Q: The target is a MerR family DNA-binding transcriptional regulator from an unclassified Paenibacillus.

Target sequence: MDYRPKNLGEKYGLSASTLRNYEAKGLMPPADRSSNGYRMFTERHEAYLACIQAMAPAFGMDVTSEVMHCLGRNELDDAMWIVRD

Starting minibinder: SKMSKEELEEKKRRLMEIAERLSKNGREMTPEEVKELVDEAMELAREILKELSDEPSLEALIIFAIFALITKAGARYLAMEKAEEKKKKKKQ

A model of the two together, with the target as the first chain:
């Protein structure tokens, strides 16, 4: 419910540095900012994270990253092709 | 696209059914059956995702993840079938 980075990380067993690394690599959108300037995620950010965590064990991080970059650019056919190949 | 709400929900239900069948019954399927199900899942995912949005939404990313897991499960069962064929050849 509360999408502060600490809470989202705990839900998925990930450190805050891992989440920042995902943001920096463009694998998920940058966190939103609250009125006080604190980082806040949304349900949309969790969806990206869930997709990464579902794919990485099966496809490896290199393939997962390529797919997530396509999804971030809304290139669904390219992303699906990578998965199918 | 002009897909009705009922058609969209039916396609989502079928995609979930494919995931369940591969999970539970994949070992009992022929390679051809597995390939056909993965191909069907790809077409379902494409149709669903085109209907949902021009940009990723929560639901779109969930559908994509399901499709990806179906594809990986299919590849795993096909690899298992190859391994069994090699064992038979070594015995002969």
């Amino acid at each position: 419910m509360d999408y502060r980075p600490k809470n989202l990380g705990e839900k998925y067993g990930l450190s805050a540095s891992t989440l920042r690394n995902y943001e920096a690599k463009g694998l998920m959108p940058p966190a939103d900012r609250s009125s006080n300037g604190y980082r806040m995620f949304t349900e949309r950010h969790e969806a990206y994270l869930a997709c990464i965590q579902a794919m990485a064990p099966a496809f490896g991080m290199d393939v997962t990253s390529e797919v997530m970059h396509c999804l971030g650019r809304n290139e669904l056919d390219d992303a699906m092709w990578i998965v199918r190949d | 696209s002009k897909m009705s709400k009922e058609e969209l929900e039916e396609k989502k239900r079928r995609l979930m059914e494919i995931a369940e069948r591969l999970s539970k019954n994949g070992r009992e399927m022929t390679p051809e059956e597995v390939k056909e199900l993965v191909d069907e899942a790809m077409e379902l995912a494409r149709e669903i995702l085109k209907e949902l949005s021009d940009e990723p939404s929560l639901e779109a990313l969930i559908i994509f993840a399901i499709f990806a897991l179906i594809t990986k499960a299919g590849a795993r069962y096909l690899a298992m079938e190859k391994a069994e064929e090699k064992k038979k050849k070594k015995k002969q």

A: Every structure and outcome here is a computed prediction, not a measurement.

Q: The binder's helical A68 touches the target's M55, F59 and V83. Should A68F go into affinity maturation?

A: No, it is predicted to undermine binding. The variant has no reliable placement on the target, perhaps because the ring lacks room in these surroundings.

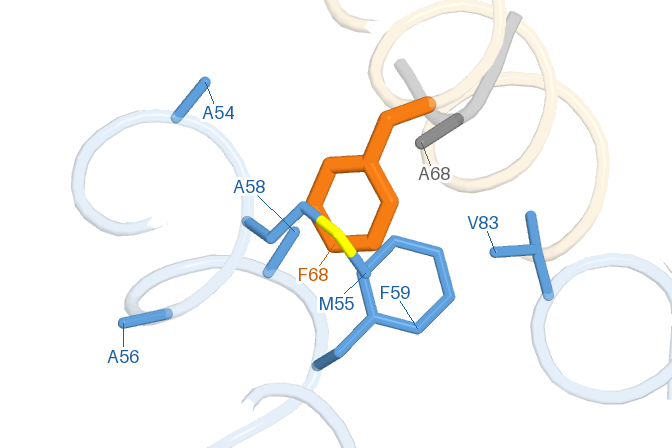
A68F, overlaid on the parent's pose near M55, F59 and V83, with the old side chain gray, the new one orange and target residues blue. Dashes in these pictures mark polar contacts in a single prediction; the discussion ignores those that don't recur across predictions.

Q: The binder's K72 lies against the target's A58 and F59 and hydrogen-bonds to the A58 backbone. Which binds more strongly, K72W or the parent sequence?

A: The parent, by prediction. The variant's pose is uncertain; rigid tryptophan may be unable to follow lysine's path to that backbone.

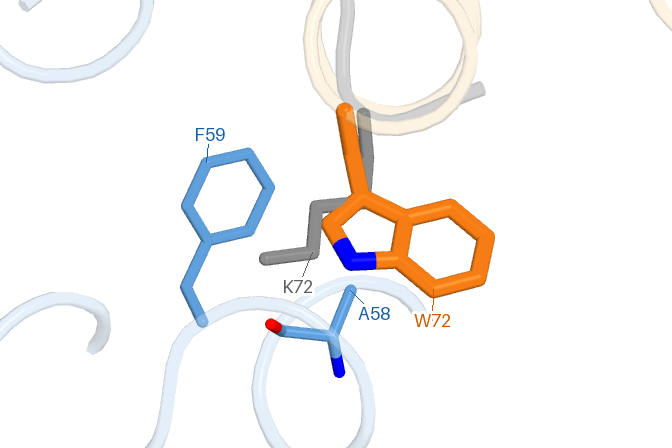
K72W beside the target's A58 and F59.

Q: The binder's F67 rests on the target's M80 and V83. Is F67Y likely to make it stickier?

A: Yes, likely stickier, so it is kept. Tyrosine retains those contacts and hydrogen-bonds to the M80 backbone, its hydroxyl probably anchoring the ring. The binder's L49 also reaches the target's L76.

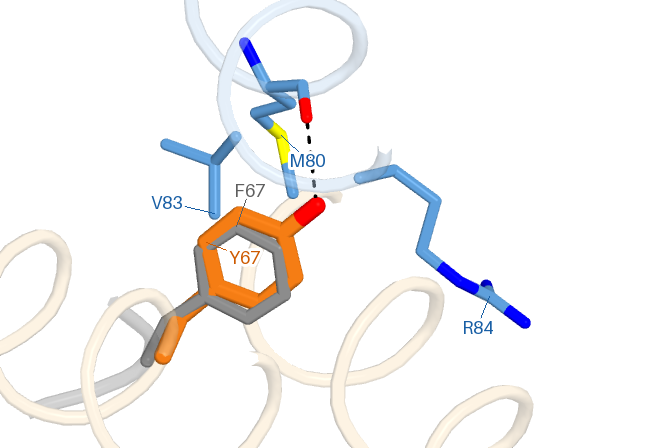
F67Y with the target's M80, V83 and R84.

Q: With Y67 in place, the binder's A68 still meets the target's M55, F59 and V83. Is A68F expected to increase affinity now?

A: No, a large decrease is expected. Again no dependable pose emerges, suggesting that Y67 does nothing to accommodate the ring.

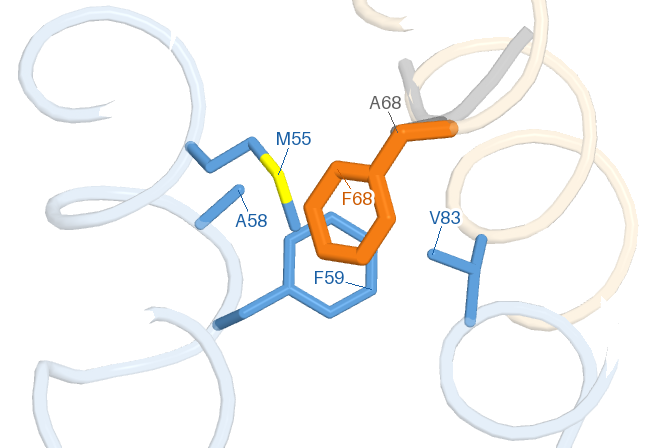
A68F overlaid on the parent's pose, near the target's M55, F59 and V83.

Q: The binder's M42, on its second helix, contacts the target's M80, W81 and R84. What is the expected outcome of M42I?

A: Binding is likely impaired. Isoleucine keeps only R84, and the binder's D39 loses its salt bridge to that arginine. The neighboring V38 and R46 also lose contacts. A shorter, branched side chain probably cannot span this patch.

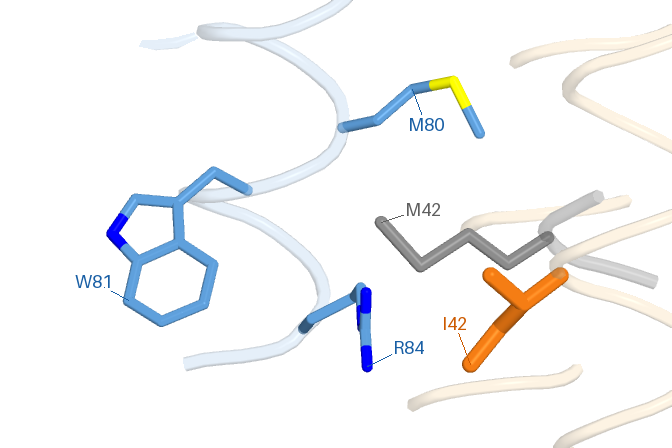
M42I facing the target's M80, W81 and R84.

Q: Does A68G, which removes the binder's methyl group from the target's M55, F59 and V83, affect binding?

A: It seems to: predicted binding weakens. Glycine only grazes F59 and V83. It probably leaves a gap and may loosen the helix.

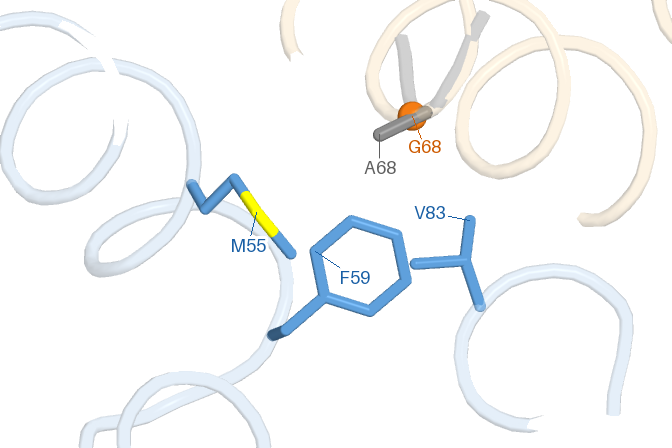
A68G near the target's M55, F59 and V83.

Q: The binder's D54 hydrogen-bonds through backbone to the target's N74. Its F64 sits among the target's M55, V67, L71, L76, A79, M80 and V83, with A68 nearby. Should D54S, F64Y and A68I go into maturation together?

A: No, they are predicted to undermine binding severely. No credible pose remains. A buried hydroxyl or a crowded isoleucine could be responsible, but the mutations cannot be judged separately.

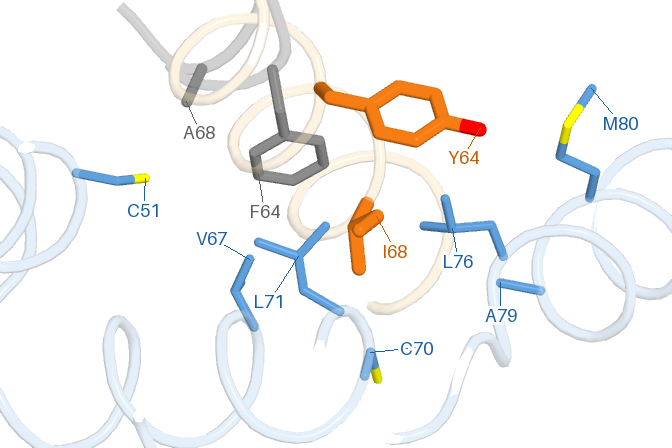
F64Y and A68I with the target's C51, V67, L71 and M80.

Q: The binder's V38 touches the target's R84. How does V38I rank against the parent sequence?

A: The parent is predicted to bind more strongly. Isoleucine still touches R84, and the binder's E55 gains a salt bridge to the target's R44, so the contacts don't explain the loss.

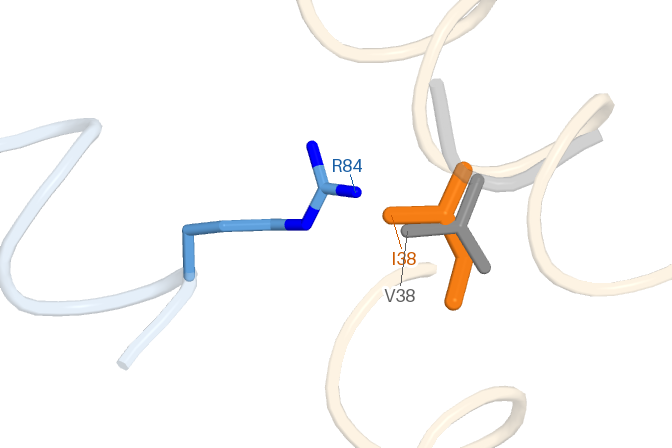
V38I beside the target's R84.

Q: The binder's Y67 covers the target's M80 and V83 and bonds to the M80 backbone. Is Y67H likely to be stickier?

A: No, likely far less sticky. The model cannot settle on a pose. Histidine is smaller and more polar, and probably matches neither tyrosine's reach nor the greasy surface it shares with phenylalanine.

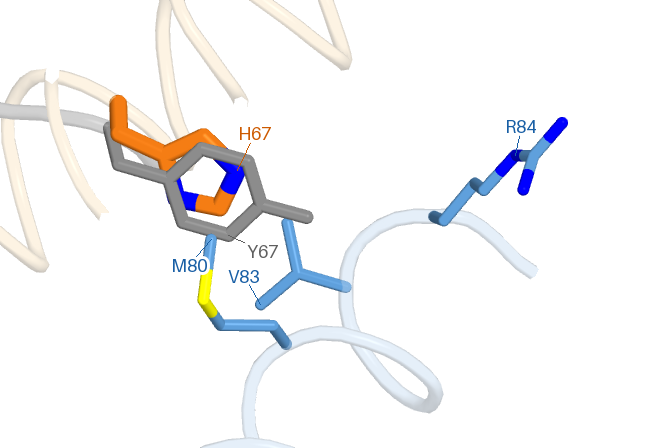
Y67H with the target's M80, V83 and R84.

Q: In a binder loop, E55 brushes the target's R44 and N74, while P56 leans on the target's Y48. Is E55K with P56L expected to increase affinity?

A: Yes, an increase is expected, and both are carried forward. L56 keeps Y48, adds the target's L71 and makes a backbone hydrogen bond with R44, while K55 only skims N74. The binder's D54 gains a salt bridge to R44. Leucine's nonpolar reach may help, though neither mutation is tested alone.

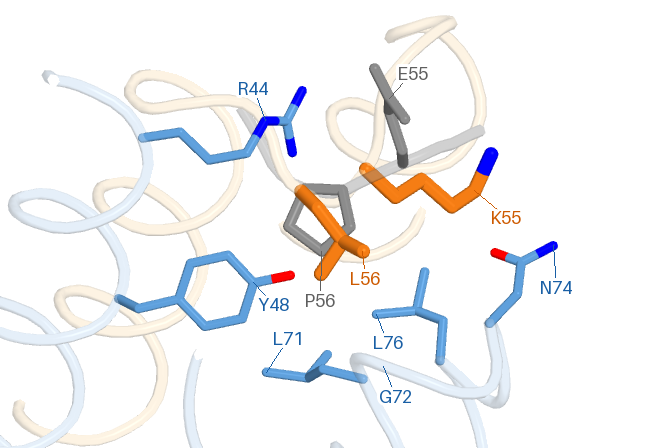
P56L and E55K near the target's R44, Y48, L71 and N74.

Q: Besides that D54 bridge, the binder's R46 pairs with the target's D77 and touches M80, and its L61 rests against the target's A47 and Y48. What is expected of R46V, D54T and L61F together?

A: Binding is likely greatly impaired, with no trustworthy pose. The step removes charges from both salt bridges and enlarges a packed residue; any of these could contribute.

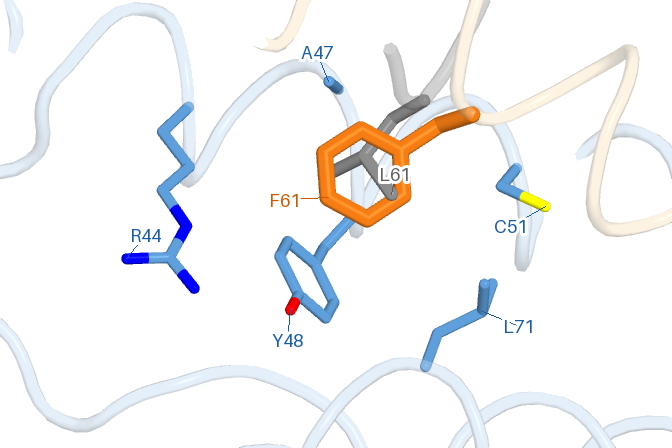
L61F among the target's R44, A47, Y48 and C51.

Q: The binder's L69 makes glancing contact with the target's A54. Does L69F affect binding?

A: It seems to: modelled binding weakens. The ring finds no lasting contact, and the binder's A68 loses the target's M55. Extra bulk at this edge may nudge the helix away.

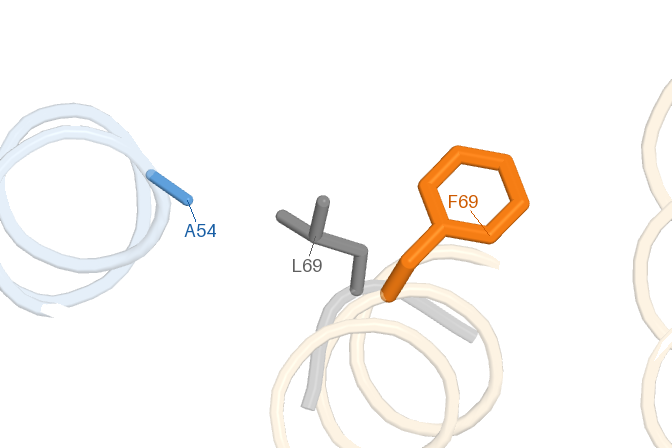
L69F near the target's A54.

Q: The binder's R76 has no consistent contact with the target. Should R76I go into maturation?

A: It is optional, as predicted binding is about the same. Isoleucine makes no stable contact either, which probably explains the indifference. The parent sequence stays.

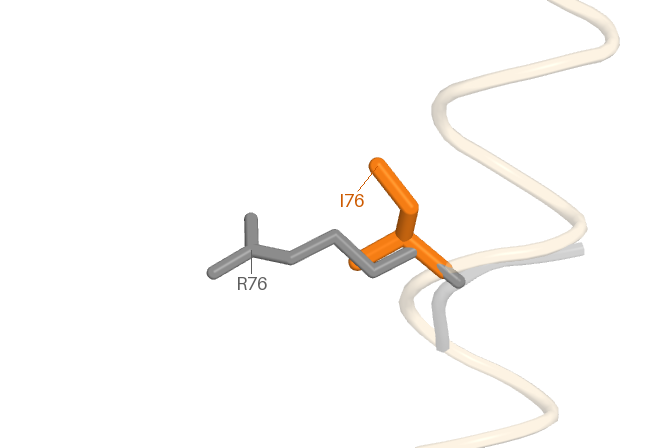
R76I, with no target residue close enough to draw.

Q: The binder's T71 touches the target's V83 and R84, its K72 holds the target's A58 and F59, and its A75 has no regular partner. Which binds more strongly, the parent sequence or T71M with K72S and A75K?

A: The variant appears stronger in the predictions and becomes the parent. M71 keeps threonine's partners, S72 hydrogen-bonds to the target's A54 backbone, and K75 takes over the A58 backbone bond and the F59 contact. Contacts shift elsewhere too, and the D54 salt bridge disappears. Moving lysine a helical turn along may allow a better fit, but the credit belongs to the set.

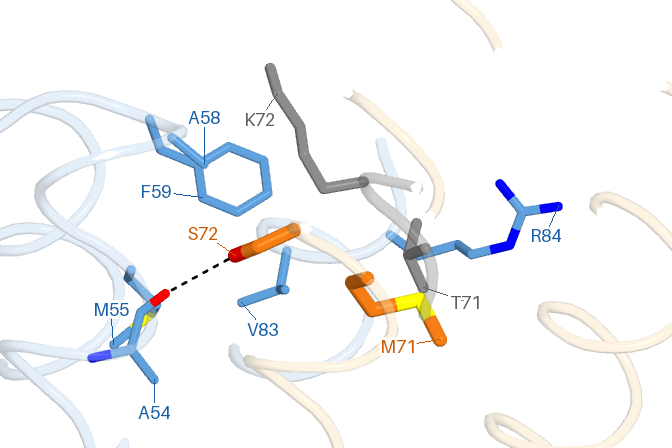
K72S and T71M near the target's A54, A58, F59 and V83.

Q: In this parent sequence, the binder's A68 touches only the target's M55. Is A68F likely to make it stickier?

A: Yes, likely stickier, and it is kept. The ring nestles among the target's C51, M55, V67, L71 and V83, replacing the binder's F64 at C51, M55 and V67. F64 gains the target's L76, and the binder's M71 reaches the target's F59. Since A68F fared badly twice before, the intervening mutations, perhaps those nearby on the helix, seem to have made room.

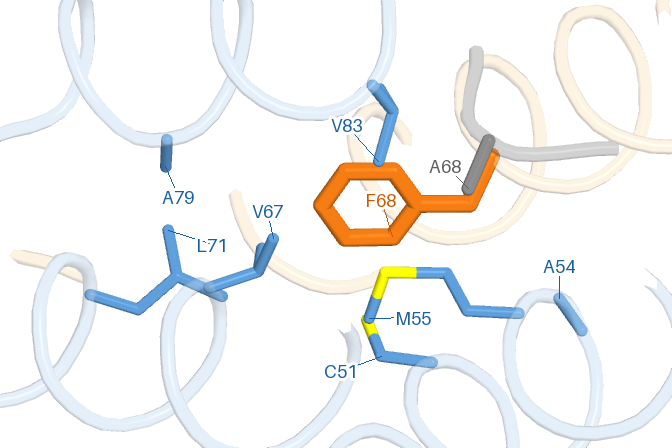
A68F among the target's C51, M55, V67, L71 and V83.

Q: The binder's F64 now contacts the target's L71, L76 and M80, while its M3 and K90 sit outside the interface. Are M3L, F64L and K90G together expected to increase affinity?

A: No, little change is expected, so the parent stays. L64 keeps L71 and M80, the binder's L49 picks up L76, and L3 and G90 remain uninvolved. With F68 filling the pocket, leucine may suffice at 64.

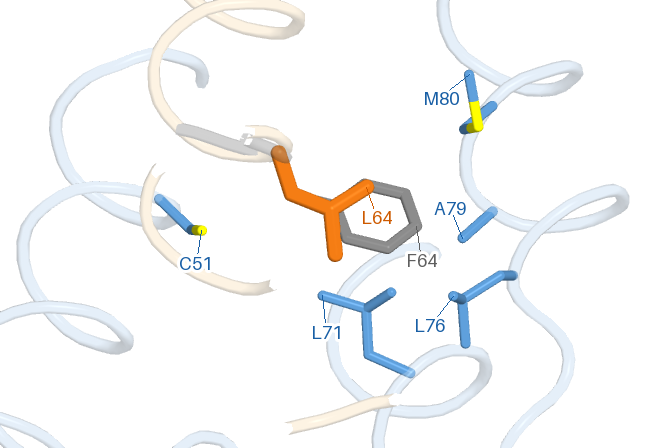
F64L near the target's L71, L76 and M80.

Q: Which design is best overall?

A: The one carrying E55K, P56L, F67Y, A68F, T71M, K72S and A75K. It is predicted to bind far better than the start, with a confidently modelled interface.

Its sequence: SKMSKEELEEKKRRLMEIAERLSKNGREMTPEEVKELVDEAMELAREILKELSDKLSLEALIIFAIYFLIMSAGKRYLAMEKAEEKKKKKKQ

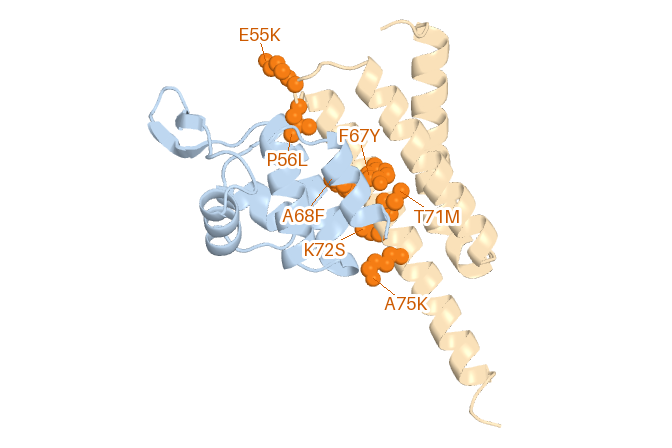
The final complex, with the target pale blue, the binder pale orange and mutated side chains as orange spheres.

Q: What does this target want from a binder?

A: The predictions favor a nonpolar core, with binder F68 and phenylalanine or perhaps leucine at 64 covering the target's C51, M55, V67, L71 and M80. Binder L56 and L61 extend this to the target's Y48, and M71 to its F59 and V83. Around the core, they favor binder Y67 and S72 bonding to the target's backbone, K75 against its A58 and F59, flexible M42 across its M80 and W81, and acidic D39 opposite its R84.

They disfavor isoleucine at binder positions 38 and 42, histidine at 67, glycine at 68, phenylalanine at 69 and tryptophan at 72. Bulk at 68 depends on context: phenylalanine is favored there only after the rest of the interface has changed.